Student: The target is the Phd_YefM antitoxin of a type II toxin-antitoxin system from Arenicella.

Target sequence: MHTMERIDYLTAQEYLARTMRRVCETEQAITIDGAGKDQVVMLPVAQYELIRQCLVNSSLSDADSNVAKDSAKLVE

Starting antibody Fv, with heavy (HC) and light (LC) chains each numbered sequentially: VH: DVQLQESGPSLVKPSQTLSLTCSVTGDSITSHESSWIRKFPGNRLEYMGFVDVDGSKAYNPSLKSRISITRDTSKNQYYLDLNSVTTEDTATYYCANLNTGYWGQGTLVTVSA VL: DIVLTQSPATLSVTPGNSVSLSCRASQSVYKYLHWYQQKSHESPRLLIKYASRLISGIPSRFSGSGSGTDFTLSINSVETEDFGMYFCQQDKYPHETFGGGTKLEIK

In silico complex, binder last:
């Protein structure tokens, strides 16, 4: 999904518990716009772990890259 | 089984405060959002507001100057106070957990002189 | 406020036939659109959450679709127990609103 929901930081602060619950239930990341130029993404811990593992796998030796090149984009 | 039940007066005079209690059994009010919704004659539903697990609150802007939602976690109850009522506040009032979809049975409150 | 417009206001159907109920939002609610059933003298019953997620215990003949502004509740092979009112509800920030409802009645 490329139409990611965005909320400003005041909304996120006021509705923090609901926002966290919603992000986890829907498994849809949300962008929070900070007061200045700061922007963060809130996402479920499980999704972060998958992204991190994909980054580790793509930095491994090229011997594995031929088979897993597009598989590193697959969620599992 | 999770149950929510509204209690309070069925008749309130104009300009008074409408006060209702929601008693929750089978679940803790600290585990889910605690909402109030009302249904007007003619089947129109209006969301009134909620208190969340951390005690934070948000209200429908149309009611913001008149509404208060509070809770007592030791009694597993939460409350609605609606000030300065008019006959237009006549409705069936429901307490609900909109995260799980459990609603109370509803209580009809009539505002009349 | 985000206005939810449900159509039709009343839908008459013979049991066994399939129907679709529409809910249109005045602005995008992403997938934060939920469907409820309310029968006479009963509390609302949640059927579908997040546009398409069927709630445990709800018969599989119910399904939901849509995102953004256009949403549909479908009932495949309507049964006599399905007659009643159907409401859509959105909970995009800052506060929730409900549609005006569709009455499903026997033809």
């Amino acid at each position: 999904m490329h139409t990611m929901e965005r909320i400003d930081y005041l909304t996120a602060q006021e509705y923090l518990a609901r926002t966290m619950r919603r992000v986890c239930e829907t498994e849809q990341a949300i962008t929070i716009d900070g007061a200045g130029k700061d922007q963060v993404v809130m996402l479920p811990v499980a999704q972060y772990e998958l992204i991190r593992q994909c980054l580790v796998n793509s930095s491994l030796s090229d011997a594995d890259s031929n088979v897993a090149k597009d598989s590193a984009k697959l969620v599992e | 089984d999770v149950q929510l039940q509204e209690s309070g007066p069925s008749l309130v005079k104009p300009s008074q405060t409408l006060s209702l209690t929601c008693s929750v059994t089978g679940d803790s009010i600290t585990s889910h959002e605690s909402s109030w919704i009302r249904k007007f004659p003619g089947n129109r539903l209006e969301y009134m507001g909620f208190v969340d697990v951390d005690g934070s609150k948000a209200y429908n802007p149309s009611l913001k100057s008149r509404i208060s939602i509070t809770r007592d976690t030791s009694k597993n109850q939460y409350y609605l106070d609606l000030n300065s009522v008019t006959t237009e506040d006549t409705a069936t009032y429901y307490c609900a957990n909109l995260n799980t979809g459990y609603w109370g049975q509803g209580t009809l409150v009539t505002v009349s002189a | 406020d985000i206005v939810l417009t449900q159509s039709p206001a009343t839908l008459s159907v013979t049991p066994g036939n399939s129907v679709s109920l529409s809910c249109r939002a005045s602005q995008s609610v992403y997938k934060y659109l939920h469907w409820y059933q309310q029968k006479s003298h009963e509390s609302p019953r949640l059927l579908i959450k997040y546009a398409s997620r069927l709630i445990s215990g709800i018969p599989s003949r119910f399904s939901g679709s849509g995102s953004g502004t256009d949403f549909t509740l479908s009932i495949n092979s309507v049964e006599t127990e399905d007659f009643g009112m159907y409401f859509c509800q959105q909970d995009k920030y800052p506060h929730e609103t409900f549609g005006g409802g569709t009455k499903l009645e026997i033809k």

Tutor: Every structure and binding effect we discuss is a computational prediction rather than a measurement.

Student: What happens with HC E33->Q in CDR-H1 and LC Y30->I in CDR-L1?

Tutor: This candidate is a better predicted binder and becomes the incumbent. HC E33 forms salt bridges with target R18 and R21, which the neutral glutamine only grazes. LC I30 rests against target E5, as the tyrosine does. Meanwhile CDR-H2 trades the hydrogen bond from HC D52 to the target R18 backbone for new contacts: HC D54 bonds to the target A17 backbone, and HC S56 and K57 engage target Y15. That rearrangement may outweigh the lost salt bridges, but neither edit can be credited alone.

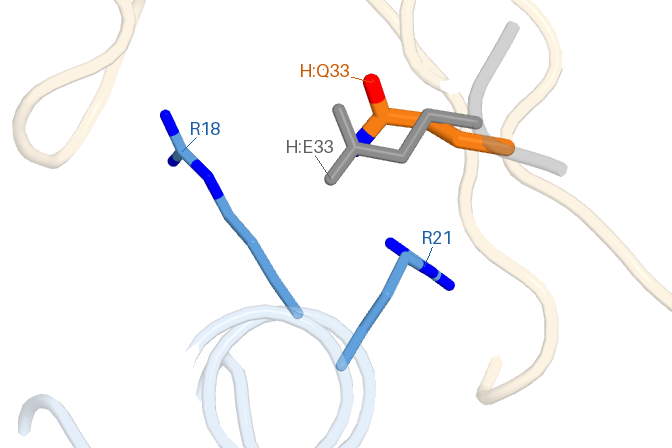
HC E33->Q beside target R18 and R21, with the old side chain gray, the new one orange and target residues blue. Throughout, dashed lines are the polar contacts of just the one model drawn; a bond that most other predictions lack is treated as absent in the text.

Student: What about HC D52->A in CDR-H2 with LC Y32->D in CDR-L1?

Tutor: The pair ranks far worse, so the incumbent stays. In the incumbent, HC D52 makes a salt bridge with target R21, while LC Y32 hydrogen-bonds to target E5 and lies against both E5 and R22. Alanine cannot pair with a charge, and aspartate lacks the ring's broad surface. The candidate has no reliable modelled placement, so its new contacts are unknown.

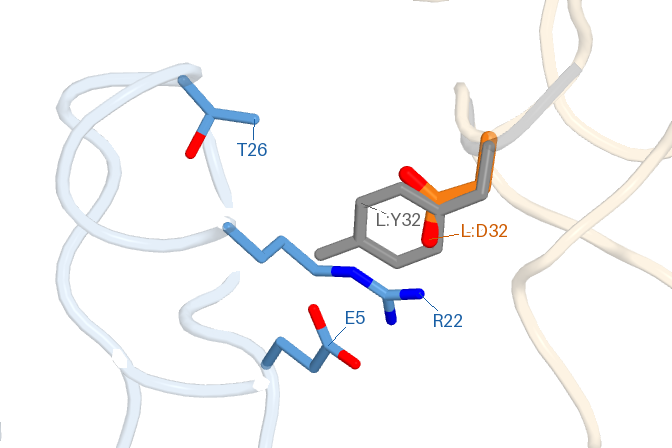
LC Y32->D overlaid on the incumbent's pose, with target E5, R22 and T26.

Student: And HC F50->I in CDR-H2 with LC Y32->T?

Tutor: These edits are predicted to impair binding and are dropped. The HC F50 ring sits against target Y15 and R18, whereas isoleucine finds no lasting contact. LC T32 still touches target R22 but loses E5. HC S56 and K57 also let go of target Y15, though LC Y93 picks up target I7. Both new side chains are smaller, so lost surface contact is a plausible cause.

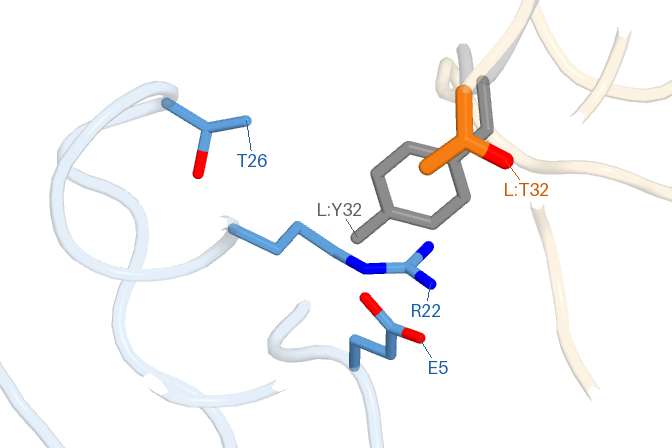
LC Y32->T with target E5, R22 and T26.

Student: How does LC P94->V in CDR-L3 fare?

Tutor: It is predicted to stabilize the complex, giving a new incumbent. The proline touches target Y15 and makes a backbone hydrogen bond to target R18; the valine nestles against both. LC Y93 gives up its side-chain contacts with target T11, Y15 and R18 but gains a backbone bond to R18. LC K92 adds a salt bridge to target E5 and a backbone bond to R22. Removing proline's constraint may let the loop settle more favorably while keeping a nonpolar group here.

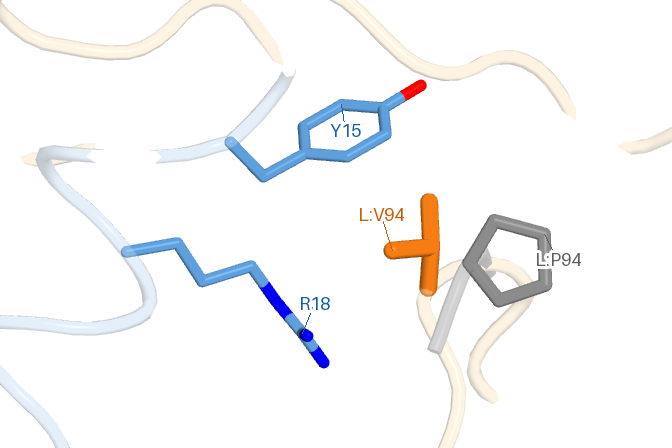
LC P94->V with target Y15 and R18.

Student: What comes of HC G55->D in CDR-H2, together with LC Y93->D and LC E96->Y in CDR-L3?

Tutor: The candidate is superior by the score, and all three edits carry forward. HC position 55 has no stable target contact before or after. LC D93 keeps the backbone bond to target R18, and LC Y96 replaces a salt bridge to that arginine with a hydrogen bond. LC D91 gains a salt bridge with target R22, and LC K92 a backbone bond to R18, while LC K92 loses target E5 and HC N99 loses target R21. The loop may now hold the arginines better, though the edits' separate contributions are unknown.

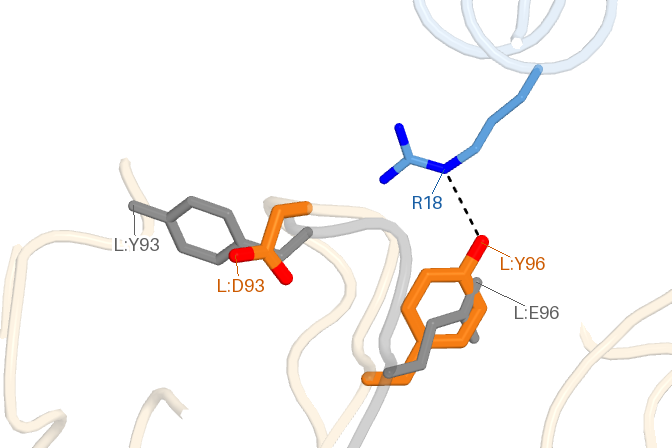
LC Y93->D and LC E96->Y with target R18.

Student: What does HC H32->R in CDR-H1 do?

Tutor: Predicted binding is essentially unchanged, and the edit is not kept. Neither histidine nor arginine holds a contact with the target, so the added positive charge appears to have no partner there.

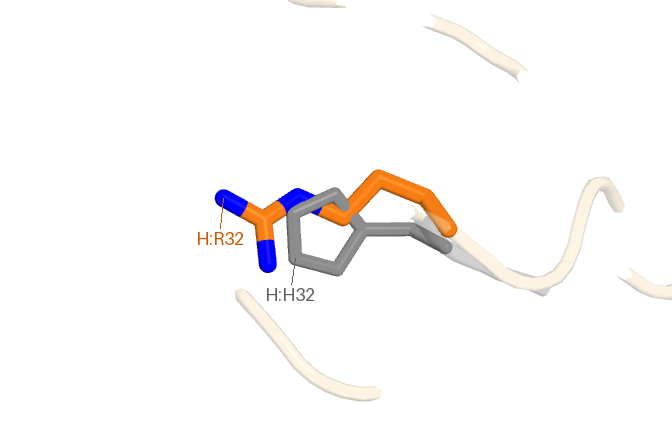
HC H32->R, with no target residue near enough to draw.

Student: How about HC T30->S in CDR-H1, HC T100->D in CDR-H3 and LC R53->Q in CDR-L2?

Tutor: This candidate ranks about level with the incumbent, which remains. HC position 30 stays clear of the target with either residue. HC T100 has no lasting contact, while aspartate there puts a negative charge near target E25. LC Q53 loses the arginine's hydrogen bond to the target E25 backbone. Both changes look unfavorable, but their effects seem small or offset.

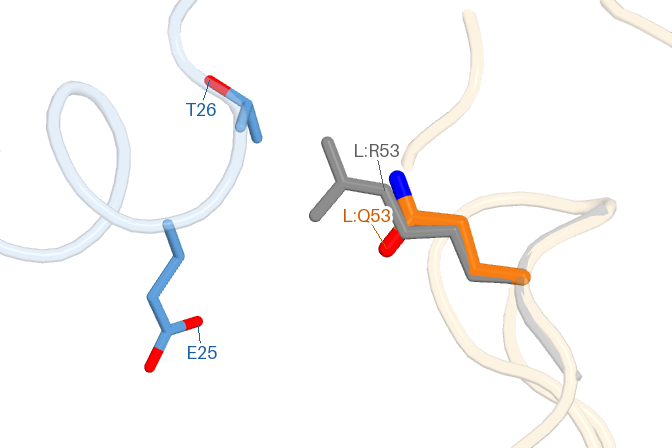
LC R53->Q with target E25 and T26.

Student: Suppose LC Y32->R is combined with LC D91->W and LC V94->W in CDR-L3?

Tutor: That makes a much poorer predicted binder, and it is discarded. The edits remove the LC Y32 ring from target E5 and R22, the LC D91 salt bridge to R22, and the compact LC V94 from target Y15 and R18. No dependable bound arrangement emerges. Bulky tryptophans could crowd the site, and a new arginine could repel target R22, but these are only inferences.

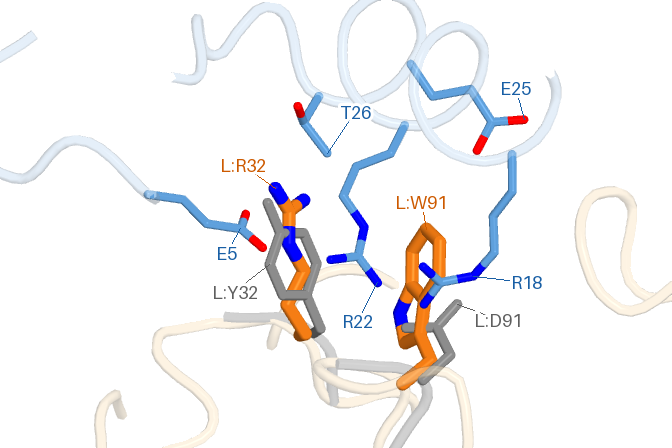
LC Y32->R and LC D91->W overlaid on the incumbent's pose, with target E5, R18, R22, E25 and T26.

Student: What about LC Y32->D by itself?

Tutor: By the score it is on a par with the incumbent, so it is not adopted. The tyrosine's contacts with target E5 and R22 give way to a salt bridge with R22. LC D91 loses its hold on that arginine, as does the LC K92 backbone, while LC K92 regains its salt bridge to target E5. The target residues seem simply to change partners. This points toward HC D52->A as the trouble in the earlier pair, although the incumbent has changed since then.

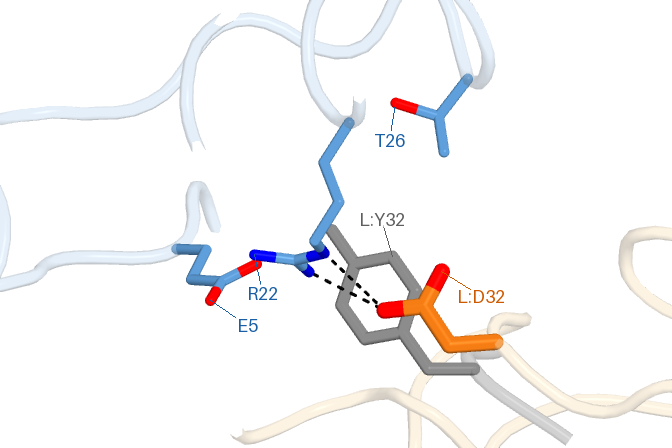
LC Y32->D with target E5, R22 and T26.

Student: And HC F50->L, LC Y32->N and LC Y96->W together?

Tutor: They are predicted to destabilize the complex severely, and none is retained. They take away the HC F50 ring at target Y15 and R18, the LC Y32 ring at target E5 and R22, and the LC Y96 hydroxyl that can bond to R18. The candidate's placement is too uncertain to show what replaces those contacts or which loss matters most.

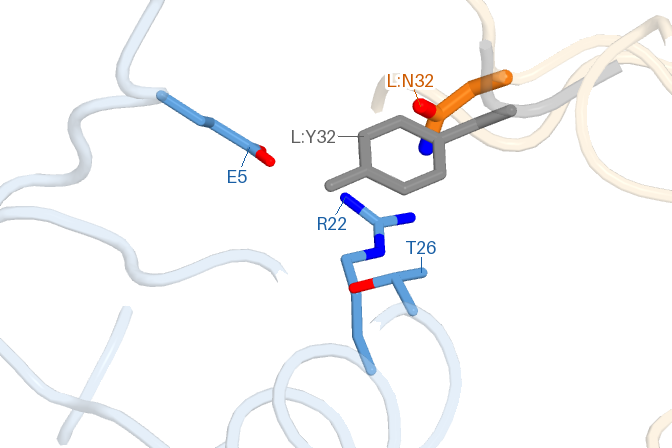
LC Y32->N overlaid on the incumbent's pose, with target E5, R22 and T26.

Student: What is the result of HC F50->E, LC Y32->F and LC D93->L?

Tutor: The candidate is far inferior by the score, leaving the incumbent in place. HC E50 forms a salt bridge with target R18 but abandons Y15. LC F32 still lies against target E5 and R22, without the hydroxyl's bond to E5, and LC L93 only brushes target R18. HC Y47 and the LC V94 backbone gain bonds to R18, and HC N99 touches target R21, yet HC D54, S56 and K57 lose their links to target A17 and Y15. Extra polar contacts with R18 apparently cannot make up for the losses.

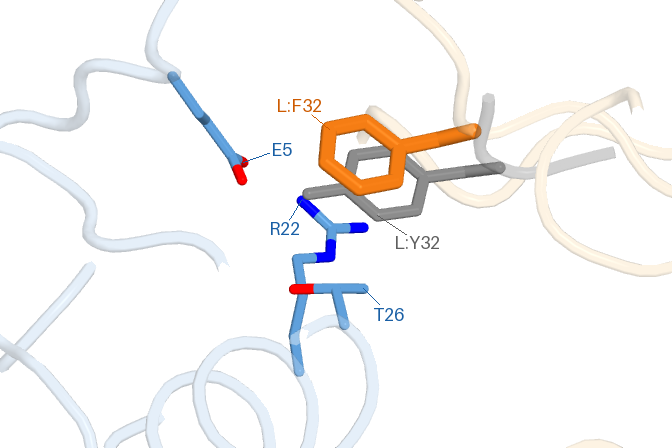
LC Y32->F with target E5, R22 and T26.

Student: How do HC D52->Y, LC Y32->M and LC Y96->D turn out?

Tutor: Together they rank much worse and are set aside. The incumbent's HC D52 pairs with target R21, its LC Y32 spans target E5 and R22, and its LC Y96 bonds to target R18. The replacements yield no trustworthy model of the complex. Both candidates lacking HC D52 fall sharply, which suggests its charge matters, but each carries other edits.

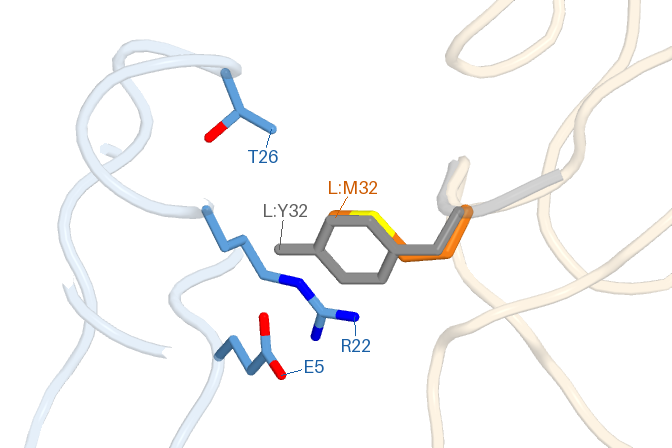
LC Y32->M overlaid on the incumbent's pose, with target E5, R22 and T26.

Student: What about LC D91->Q with LC Y96->W?

Tutor: It is a poorer predicted binder, so the incumbent holds. LC Q91 preserves the backbone bonds to target R18 and R22 but has no charge for the R22 salt bridge. LC W96 makes only glancing contact with R18, where tyrosine forms a hydrogen bond. HC N99 gains contact with target R21. A weaker side-chain hold on the arginines probably explains the decline, though either edit could dominate.

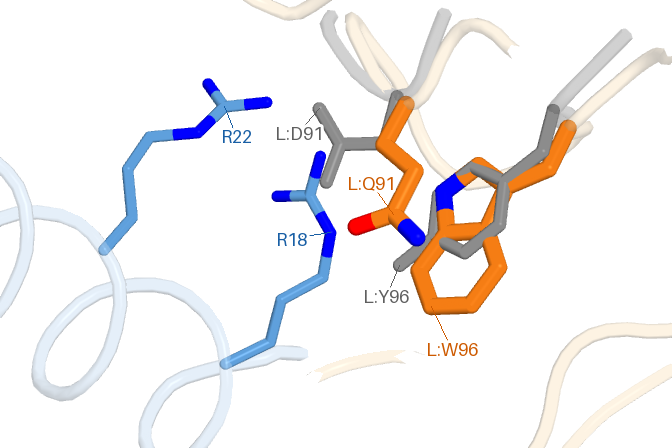
LC D91->Q and LC Y96->W with target R18 and R22.

Student: And HC F50->L alone?

Tutor: This single edit is predicted to impair binding greatly and is rejected. Leucine keeps neither of the ring's contacts with target Y15 and R18. LC Y96 also loses its bond to R18, although HC N99 picks up target R21. The flat ring may both cover Y15 and position R18 for the LC. Being hydrophobic is apparently not enough, which fits the isoleucine candidate, and the glutamate candidate likewise lacks the ring.

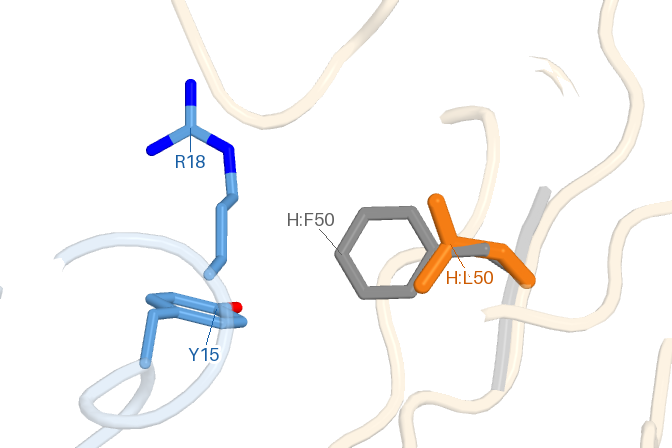
HC F50->L with target Y15 and R18.

Student: What happens with HC Q33->E and LC R53->Q?

Tutor: The ranking hardly moves, and the incumbent is kept. Like the glutamine, HC E33 only skims target R18 and R21, so restoring the charge does not restore the original salt bridges. LC Q53 again loses the bond to the target E25 backbone. Neither position seems decisive in this setting.

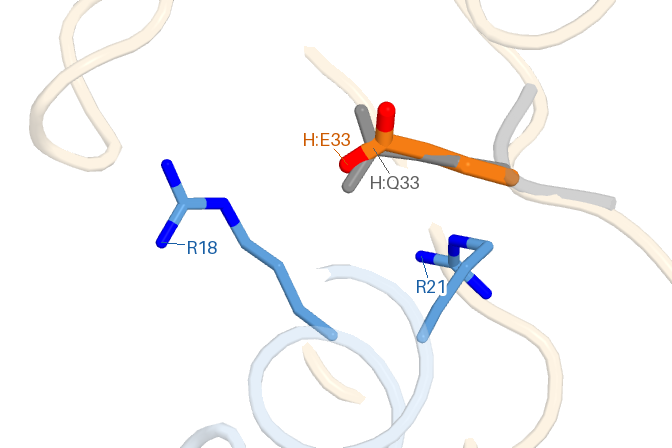
HC Q33->E with target R18 and R21.

Student: How about HC T100->D with LC I55->M in CDR-L2?

Tutor: Predicted binding stays about the same, and neither edit is taken up. The old and new residues all lack a persistent target contact, and this time HC D100 shows no close approach to target E25.

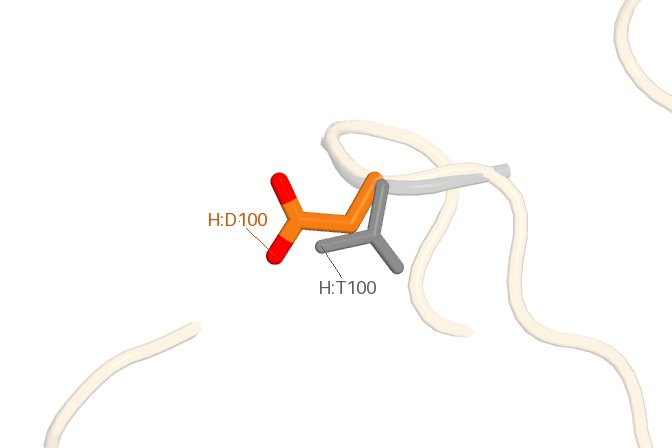
HC T100->D, with no target residue near enough to draw.

Student: Which design is best overall?

Tutor: It is the incumbent carrying HC E33->Q and G55->D, plus LC Y30->I, Y93->D, P94->V and E96->Y. It ranks far better than the start, with moderate confidence in its predicted interface.

Final sequence: VH: DVQLQESGPSLVKPSQTLSLTCSVTGDSITSHQSSWIRKFPGNRLEYMGFVDVDDSKAYNPSLKSRISITRDTSKNQYYLDLNSVTTEDTATYYCANLNTGYWGQGTLVTVSA VL: DIVLTQSPATLSVTPGNSVSLSCRASQSVIKYLHWYQQKSHESPRLLIKYASRLISGIPSRFSGSGSGTDFTLSINSVETEDFGMYFCQQDKDVHYTFGGGTKLEIK

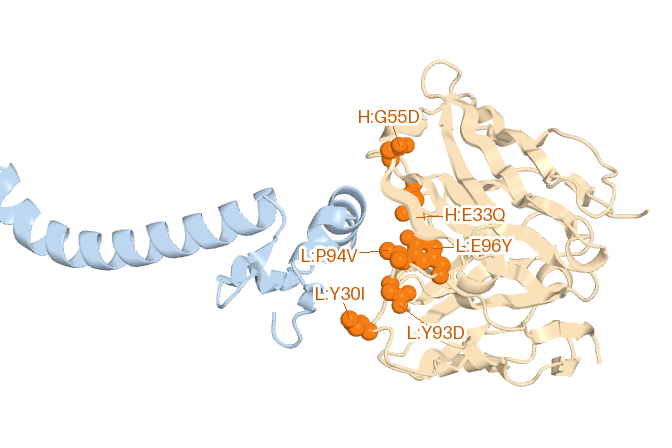
The whole final complex, with the target pale blue, the binder pale orange and side chains that differ from the start as orange spheres.

Student: What does this target want from a binder?

Tutor: The predictions favor a close fit around target Y15 and the helical arginines R18, R21 and R22. The clearest preferences are the aromatic HC F50 and valine over proline at LC 94, both against target Y15 and R18. With less direct evidence, they favor acidic HC D52 facing target R21, acidic LC D91 facing R22, and a hydrogen-bonding LC Y96 at R18. The LC backbone from 91 to 93 also holds R18 and R22, while HC D54 through A58 lines target A17 and Y15.

LC Y32 spans target E5 and R22, though aspartate serves about as well. LC Y50 and HC N99 bond to target E25 but are untested, and the LC R53 bond there appears dispensable. Edits away from the contact surface offer little by themselves. The predictions argue against removing the HC F50 ring and, more tentatively, against neutralizing HC D52 or LC D91 or putting tryptophans into CDR-L3. They give no support for pursuing a new salt bridge at the expense of the contacts around target Y15.